A phenylalanine sits in a proline-rich loop near the C-terminus of the target, a bacterial ankyrin repeat domain-containing protein. The design facing it is a 66-residue minibinder with two helices. All structures and effects on binding here are computed predictions, not measurements.

Target: MNRTLVEDFVIYAHSDLDMTKKLLEREPMLINAMMDWGGGDWETALGGASHMGRKDIVGFLLEKGARIDIFCATMMGQLEAVRSFLTLQPKLIDSRGPHGFNLHFHAQLAGNEADRMVEYLQSIKRIELRPNPFAKPPSS

Starting binder: MERDEFGFTPEELEELRRGREETKRRVIDEFARKLSAYAQEARGVSAEQLEELVEDYRRYAERFGR

Modelled complex:
Amino acid sequence: MNRTLVEDFVIYAHSDLDMTKKLLEREPMLINAMMDWGGGDWETALGGASHMGRKDIVGFLLEKGARIDIFCATMMGQLEAVRSFLTLQPKLIDSRGPHGFNLHFHAQLAGNEADRMVEYLQSIKRIELRPNPFAKPPSS
Amino acid sequence: MERDEFGFTPEELEELRRGREETKRRVIDEFARKLSAYAQEARGVSAEQLEELVEDYRRYAERFGR
């Protein structure tokens, strides 16, 4: 039962703000609960909302006390926060978030800040970017 | 009326489960559709980039979609 509820919360946080709010209201302890998908693939609700680019869900979760990480800070376009993370722990540039999505993948979700964030991360570690399927298409 | 240890009725639990499965299906299908579009349009996506995206999809569908 408890693991099923954590799974529900993490899945709903990918795309359904209303259900995320309802579940958290009923069980506040879900806020930082972590789903183990197997093979070392761990995900919180914040992690799911982050790689989906759902800034509305991310904002709600942060307001309710979700523990921010570098992947969330990256997709939110928080350049100074990301810089601070990487100053403190430079090897995070190689880190993989939920499902193996790296920082460059999350940076593509940063809206108006996406180009700046991608450029900054590329200045630290240059990689061949893969398109993030959850990012909105370029308007061109 | 009859609620579990977290305050949910059996009807609420079933609705949660059904909605969770629908949400998983929707997210996985969106990934697949966008991957297919990139492959068909060849818009600046290298063979290596496409292989990485396919592996992302396989991992996503295999773990998140279960």

Each candidate is made from, and compared with, the template: the best design so far. Mutations are always in the binder, which at the start cannot be placed reliably on the target.

## Candidate 1: Tyr60Gln

Tyr60Gln, in helix 2, is expected to reduce affinity. An aromatic ring gives way to a polar amide, but neither design docks convincingly, so no particular contact can be blamed.

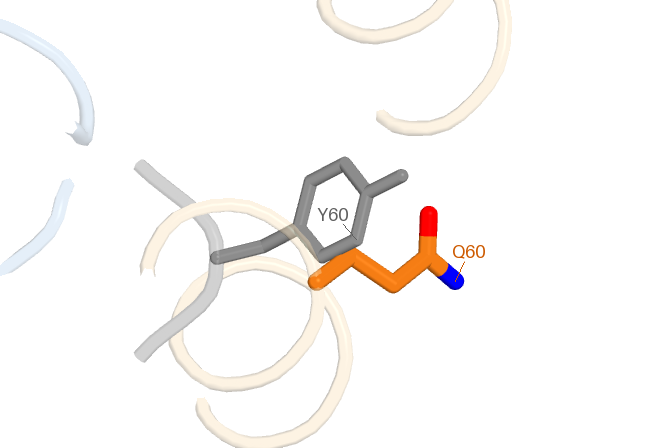
Tyr60Gln, with the old binder overlaid on the new pose, the old side chain gray and the new orange; target residues, blue in the close-ups, are too distant to appear here. These views use one predicted model apiece and draw its polar contacts as dashes; the description keeps to bonds found in a majority of the models.

## Candidate 2: Arg20Met

With Arg20Met in helix 1, predicted affinity decreases. The side chain stays long but loses its charge, and the binder's placement remains uncertain.

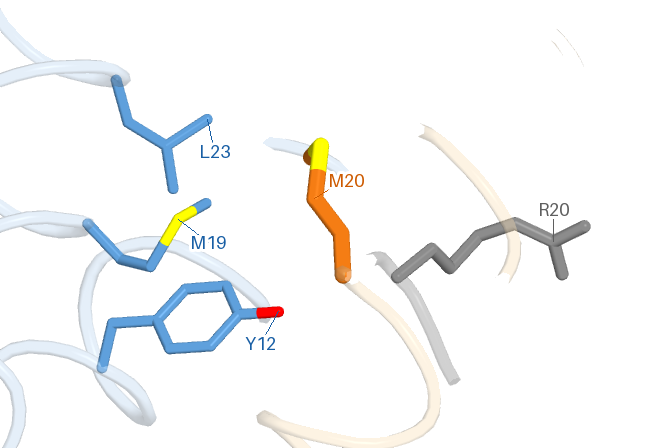
Arg20Met with target Tyr12, Met19 and Leu23, the old binder overlaid on the new pose.

## Candidate 3: Glu12Asn

Glu12Asn also lowers predicted affinity. Helix 1 trades an acid for a shorter, neutral amide that generally suits helices less, though no dependable pose shows the cause.

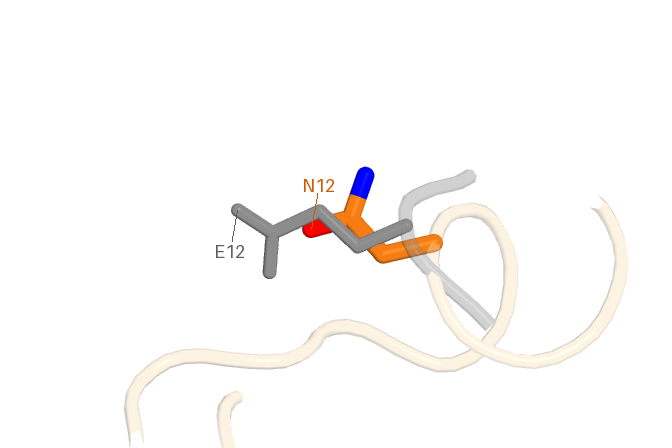
Glu12Asn, the old binder overlaid on the new pose, with no target residue in range.

## Candidate 4: Phe31Leu

After Phe31Leu in helix 1, the modelled interface deteriorates. Leucine offers less hydrophobic surface, which may matter, but the docking is still unresolved.

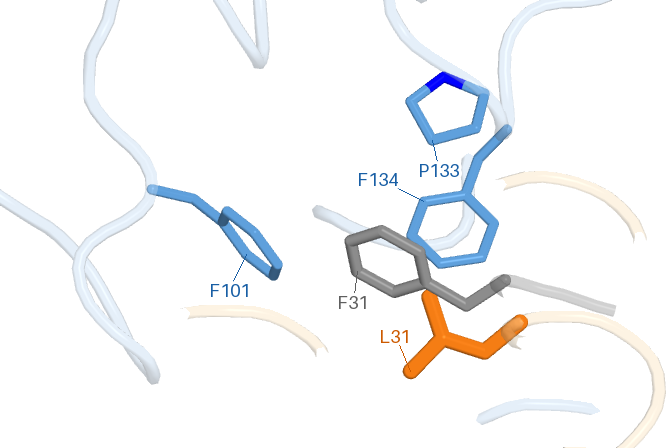
Phe31Leu with target Phe101, Pro133 and Phe134.

## Candidate 5: Gly19Leu

Gly19Leu adds a side chain to helix 1 and is expected to reduce affinity. Leucine usually favors helices more than glycine does, and there are no trustworthy contacts to explain the decline.

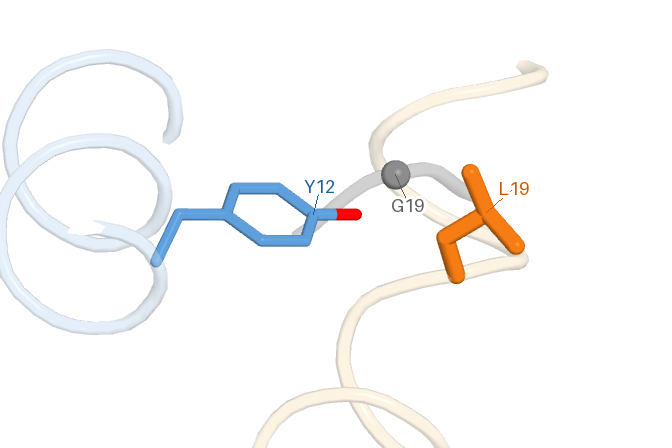
Gly19Leu with target Tyr12, the old binder overlaid on the new pose.

## Candidate 6: Phe31Trp and Lys34Asn

With Phe31Trp and Lys34Asn together in helix 1, predicted affinity increases. The binder now takes a defined position. Trp31 lies against target Phe101, Pro133 and Phe134, while Asn34 rests on target Pro133 and hydrogen-bonds to its backbone.

The broad indole plausibly suits this cluster of rings, and the amide suits an exposed backbone, but their contributions cannot be separated. Both mutations enter the template.

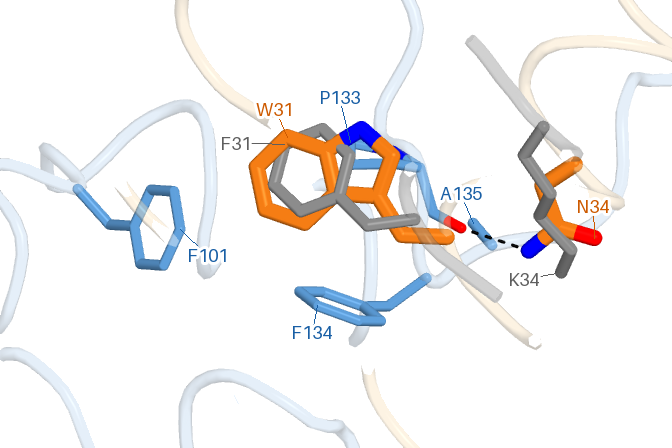
Phe31Trp and Lys34Asn with target Phe101, Pro133, Phe134 and Ala135.

## Candidate 7: Glu30Ile

Glu30Ile, in helix 1, sharply lowers predicted affinity. Glu30 only grazes target Met52, Pro133 and Phe134, yet with isoleucine the pose becomes unreliable. Such light contacts do not explain so large a loss.

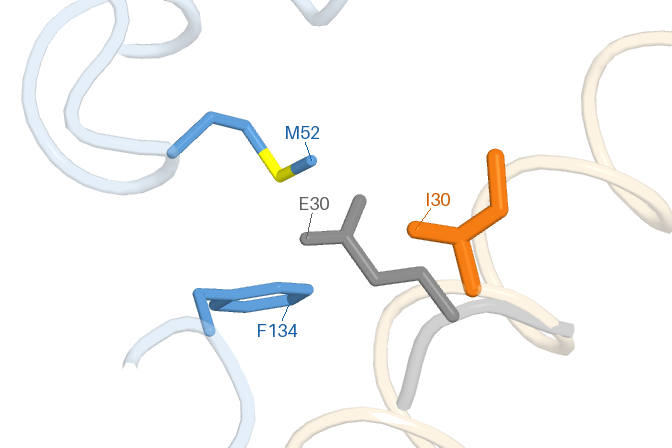
Glu30Ile with target Met52 and Phe134, the variant overlaid on the template's pose.

## Candidate 8: Gly7Ser and Tyr60Asn

Pairing Gly7Ser with Tyr60Asn makes the modelled interface deteriorate. In the template, the backbone of loop residue Gly7 hydrogen-bonds to target Arg26, and Tyr60 nestles against target His51, His99, Phe101 and Phe134. The candidate has no settled placement, which could reflect lost loop flexibility, the missing ring, or both.

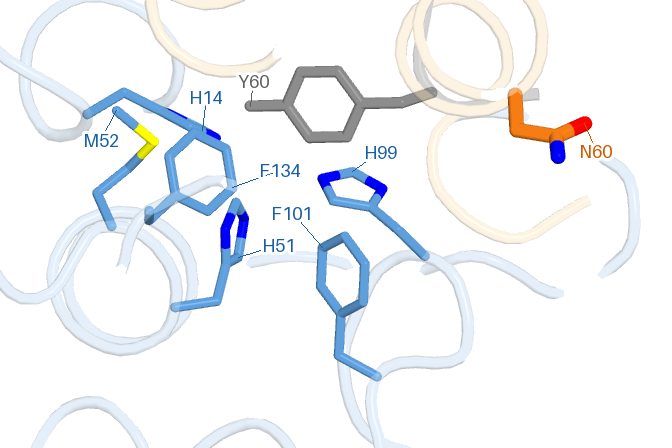
Tyr60Asn with target His14, His51, Met52, His99, Phe101 and Phe134.

## Candidate 9: Tyr60Phe

Tyr60Phe is expected to enhance affinity. The ring still meets target His99, Phe101 and Phe134, though no longer His51. This largely aromatic patch may prefer a ring without a hydroxyl, a group that is costly to bury. Phe60 is carried forward.

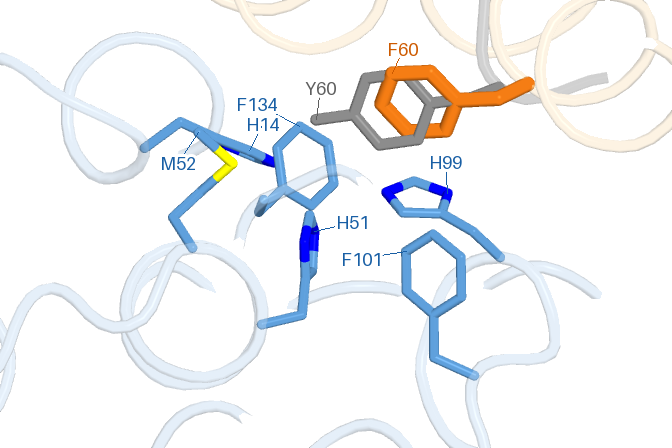
Tyr60Phe with target His14, His51, Met52, His99, Phe101 and Phe134.

## Candidate 10: Thr23Val

With Thr23Val in helix 1, the modelled interface improves greatly. Both side chains sit against target Ile11 and Tyr12, but valine replaces a hydroxyl with a methyl, probably a better match for that nonpolar surface.

In helix 2, binder Arg63 gains a hydrogen bond to the backbone of target Trp37, and binder Phe64 exchanges contact with target Ile11 for His99. Val23 joins the template.

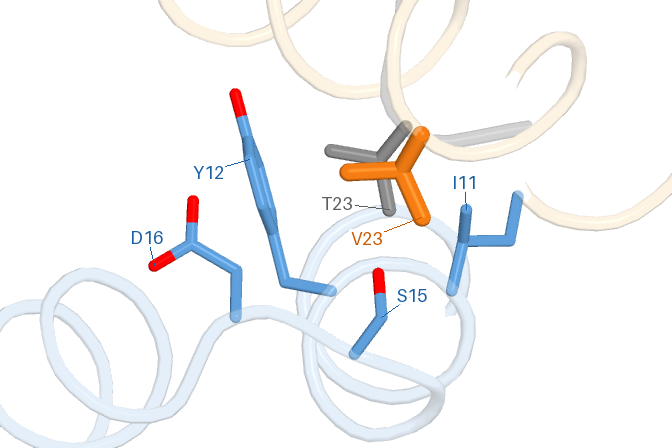
Thr23Val with target Ile11, Tyr12, Ser15 and Asp16.

## Candidate 11: Glu30Arg

Glu30Arg reverses a charge, and predicted affinity falls steeply. Where Glu30 leans on target Phe134, arginine touches both Met52 and Phe134 and hydrogen-bonds to their backbones. Binder Asn34, Tyr38 and Val45 also gain contacts along the target's C-terminal loop.

However, binder Arg63 loses its bond to target Trp37, and binder Phe64 leaves target His99. These losses may outweigh the additions.

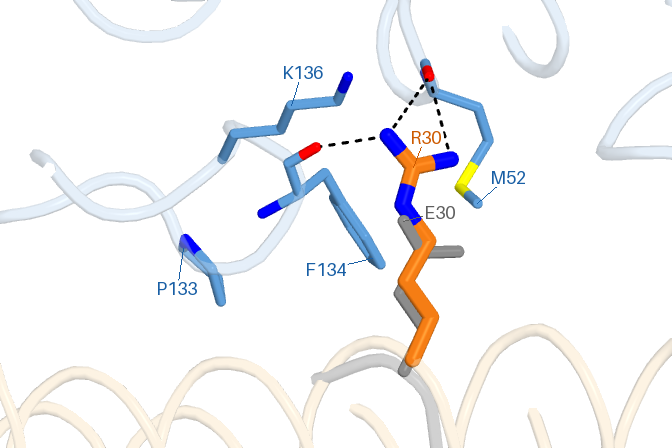
Glu30Arg with target Met52, Pro133, Phe134 and Lys136.

## Candidate 12: Glu15Ser

Glu15Ser, in helix 1, is expected to reduce affinity. Either residue merely brushes target Tyr12. Binder Tyr38 picks up target Pro137, while the bond from binder Arg63 to target Trp37 disappears. The effect seems indirect, perhaps through serine's weaker preference for helices.

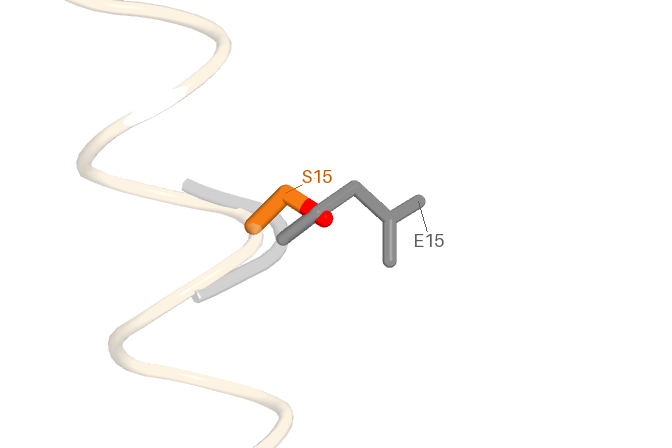
Glu15Ser, with no target residue near enough to draw.

## Candidate 13: Phe8Ile and Glu30Arg

When Phe8Ile accompanies Glu30Arg, predicted affinity decreases. In the binder's loop, Ile8 keeps the contacts with target Leu5 and Arg26, while Arg30 again reaches target Met52 and Phe134.

Binder Leu16 and Asn34 gain contacts, but Phe6, Arg17 and Arg63 lose theirs with target Asn2, Thr4 and Trp37, respectively. The decline is milder than with Glu30Arg alone, so Ile8 may partly offset it.

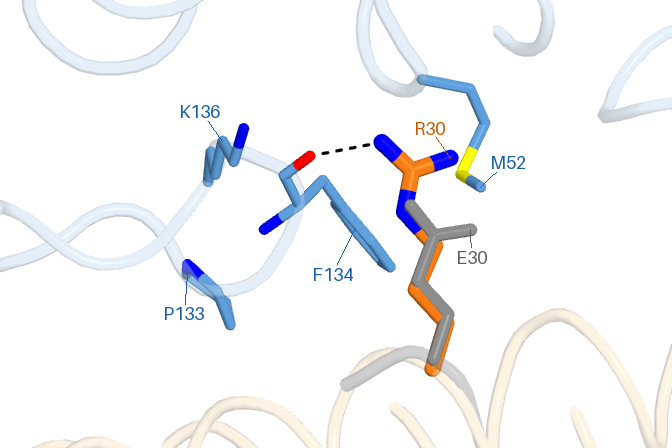
Glu30Arg in the double mutant, with target Met52, Pro133, Phe134 and Lys136.

## Candidate 14: Arg3Glu and Asp4Met

Arg3Glu and Asp4Met, in the N-terminal loop, leave predicted affinity essentially unchanged. Arg3 sits near the like charge of target Arg26, and Asp4 skims target Met1. Neither replacement holds a steady contact, though binder Phe8 gains target Leu23. Removing the apparent repulsion brings no net benefit in this pair, and the template stays.

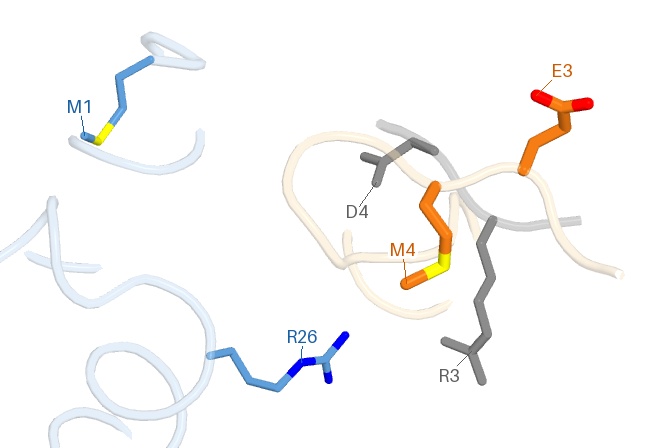
Arg3Glu and Asp4Met with target Met1 and Arg26.

## Candidate 15: Lys24Phe

After Lys24Phe in helix 1, the modelled interface deteriorates severely. Lys24 lies along target Ile11, whereas the mutant cannot be docked with confidence. A rigid ring may not fit where a flexible chain does.

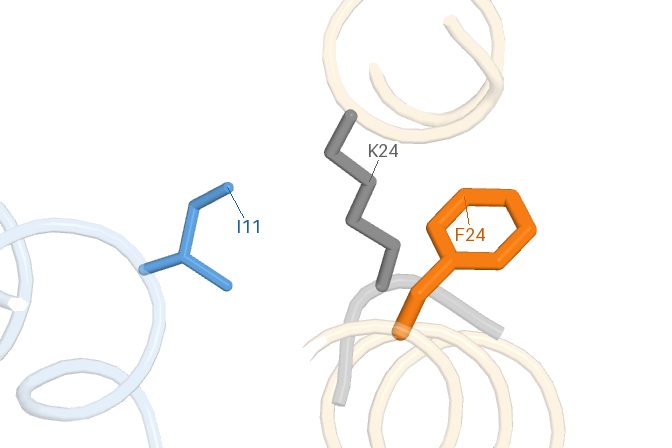
Lys24Phe with target Ile11.

## Candidate 16: Val23Ile and Trp31Arg

Val23Ile with Trp31Arg is expected to reduce affinity greatly. Ile23 retains target Ile11 and Tyr12. Arg31 abandons target Phe101, Pro133 and Phe134 for a salt bridge with Asp41, a hydrogen bond to the Gly38 backbone and contact with His99.

The pose shifts: binder Phe8 and Leu16 gain contacts, but Val27 leaves target Met52 and Phe134, and Asn34 loses its bond to target Pro133. Losing the indole is a plausible cause, although neither mutation is tested alone.

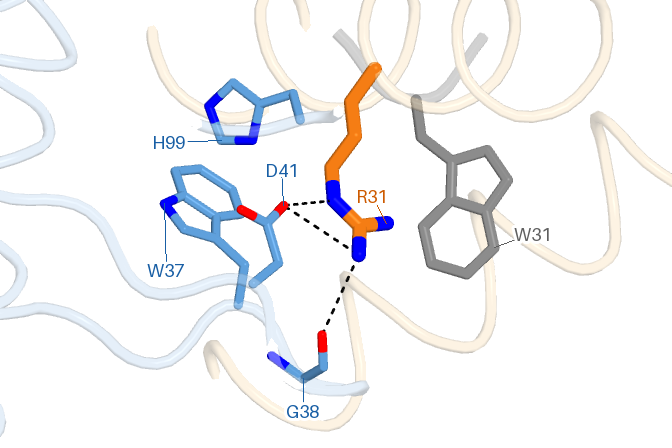
Trp31Arg with target Trp37, Gly38, Asp41 and His99, the old binder overlaid on the new pose.

## Candidate 17: Asn34Thr

Asn34Thr produces a large drop in predicted affinity. Threonine preserves both the packing and the backbone hydrogen bond at target Pro133, so local contacts do not explain it. Farther away, binder Arg63 loses target Trp37 and binder Phe64 returns from target His99 to Ile11, suggesting that helix 2 is less well seated.

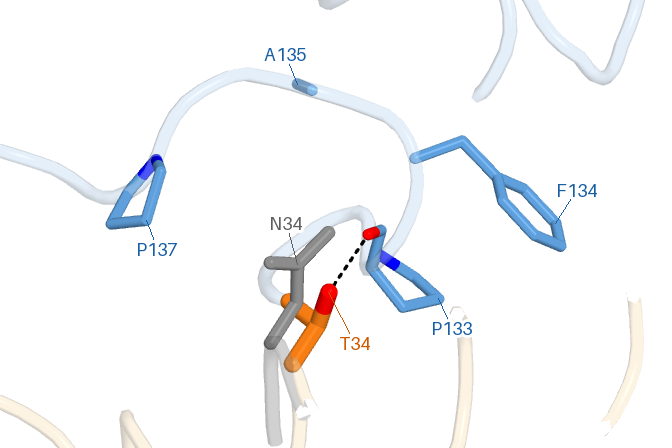
Asn34Thr with target Pro133, Phe134, Ala135 and Pro137.

## The resulting design

Candidate 10 is the best overall, carrying Thr23Val, Phe31Trp, Lys34Asn and Tyr60Phe. Its modelled interface is confident and far better than that of the starting design.

Final binder: MERDEFGFTPEELEELRRGREEVKRRVIDEWARNLSAYAQEARGVSAEQLEELVEDYRRFAERFGR

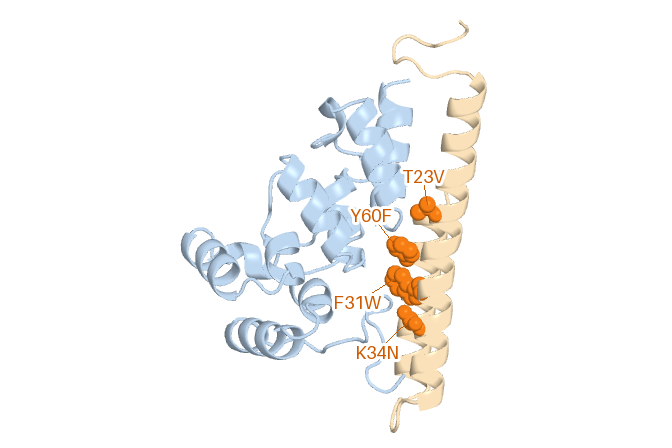
The final complex, with the target pale blue, the binder pale orange and the mutated side chains as orange spheres.

## What the predictions favor

The predictions favor nonpolar side chains on two target patches. Around target Phe101 and Phe134, the binder does best with aromatic rings: phenylalanine at 60 and tryptophan at 31, the latter introduced alongside Asn34, which bonds to the target's Pro133 backbone. Against target Ile11 and Tyr12, valine at 23 is strongly preferred to threonine.

Salt bridges surround this core in the model. Binder Glu12 pairs with target Arg26, Arg17 and Arg20 with target Asp8, Glu52 and Asp56 with target Arg130, and Arg63 with target Asp41. Most are untested by mutation. The bond from binder Arg63 to the target's Trp37 backbone is worth watching, since several poorer candidates lose it.

On the binder, the predictions argue against polar amides at 60, leucine or probably arginine at 31, threonine at 34, isoleucine or arginine at 30, phenylalanine at 24 and serine at 15. Neither extra contacts nor extra hydrophobicity is enough by itself to raise predicted affinity.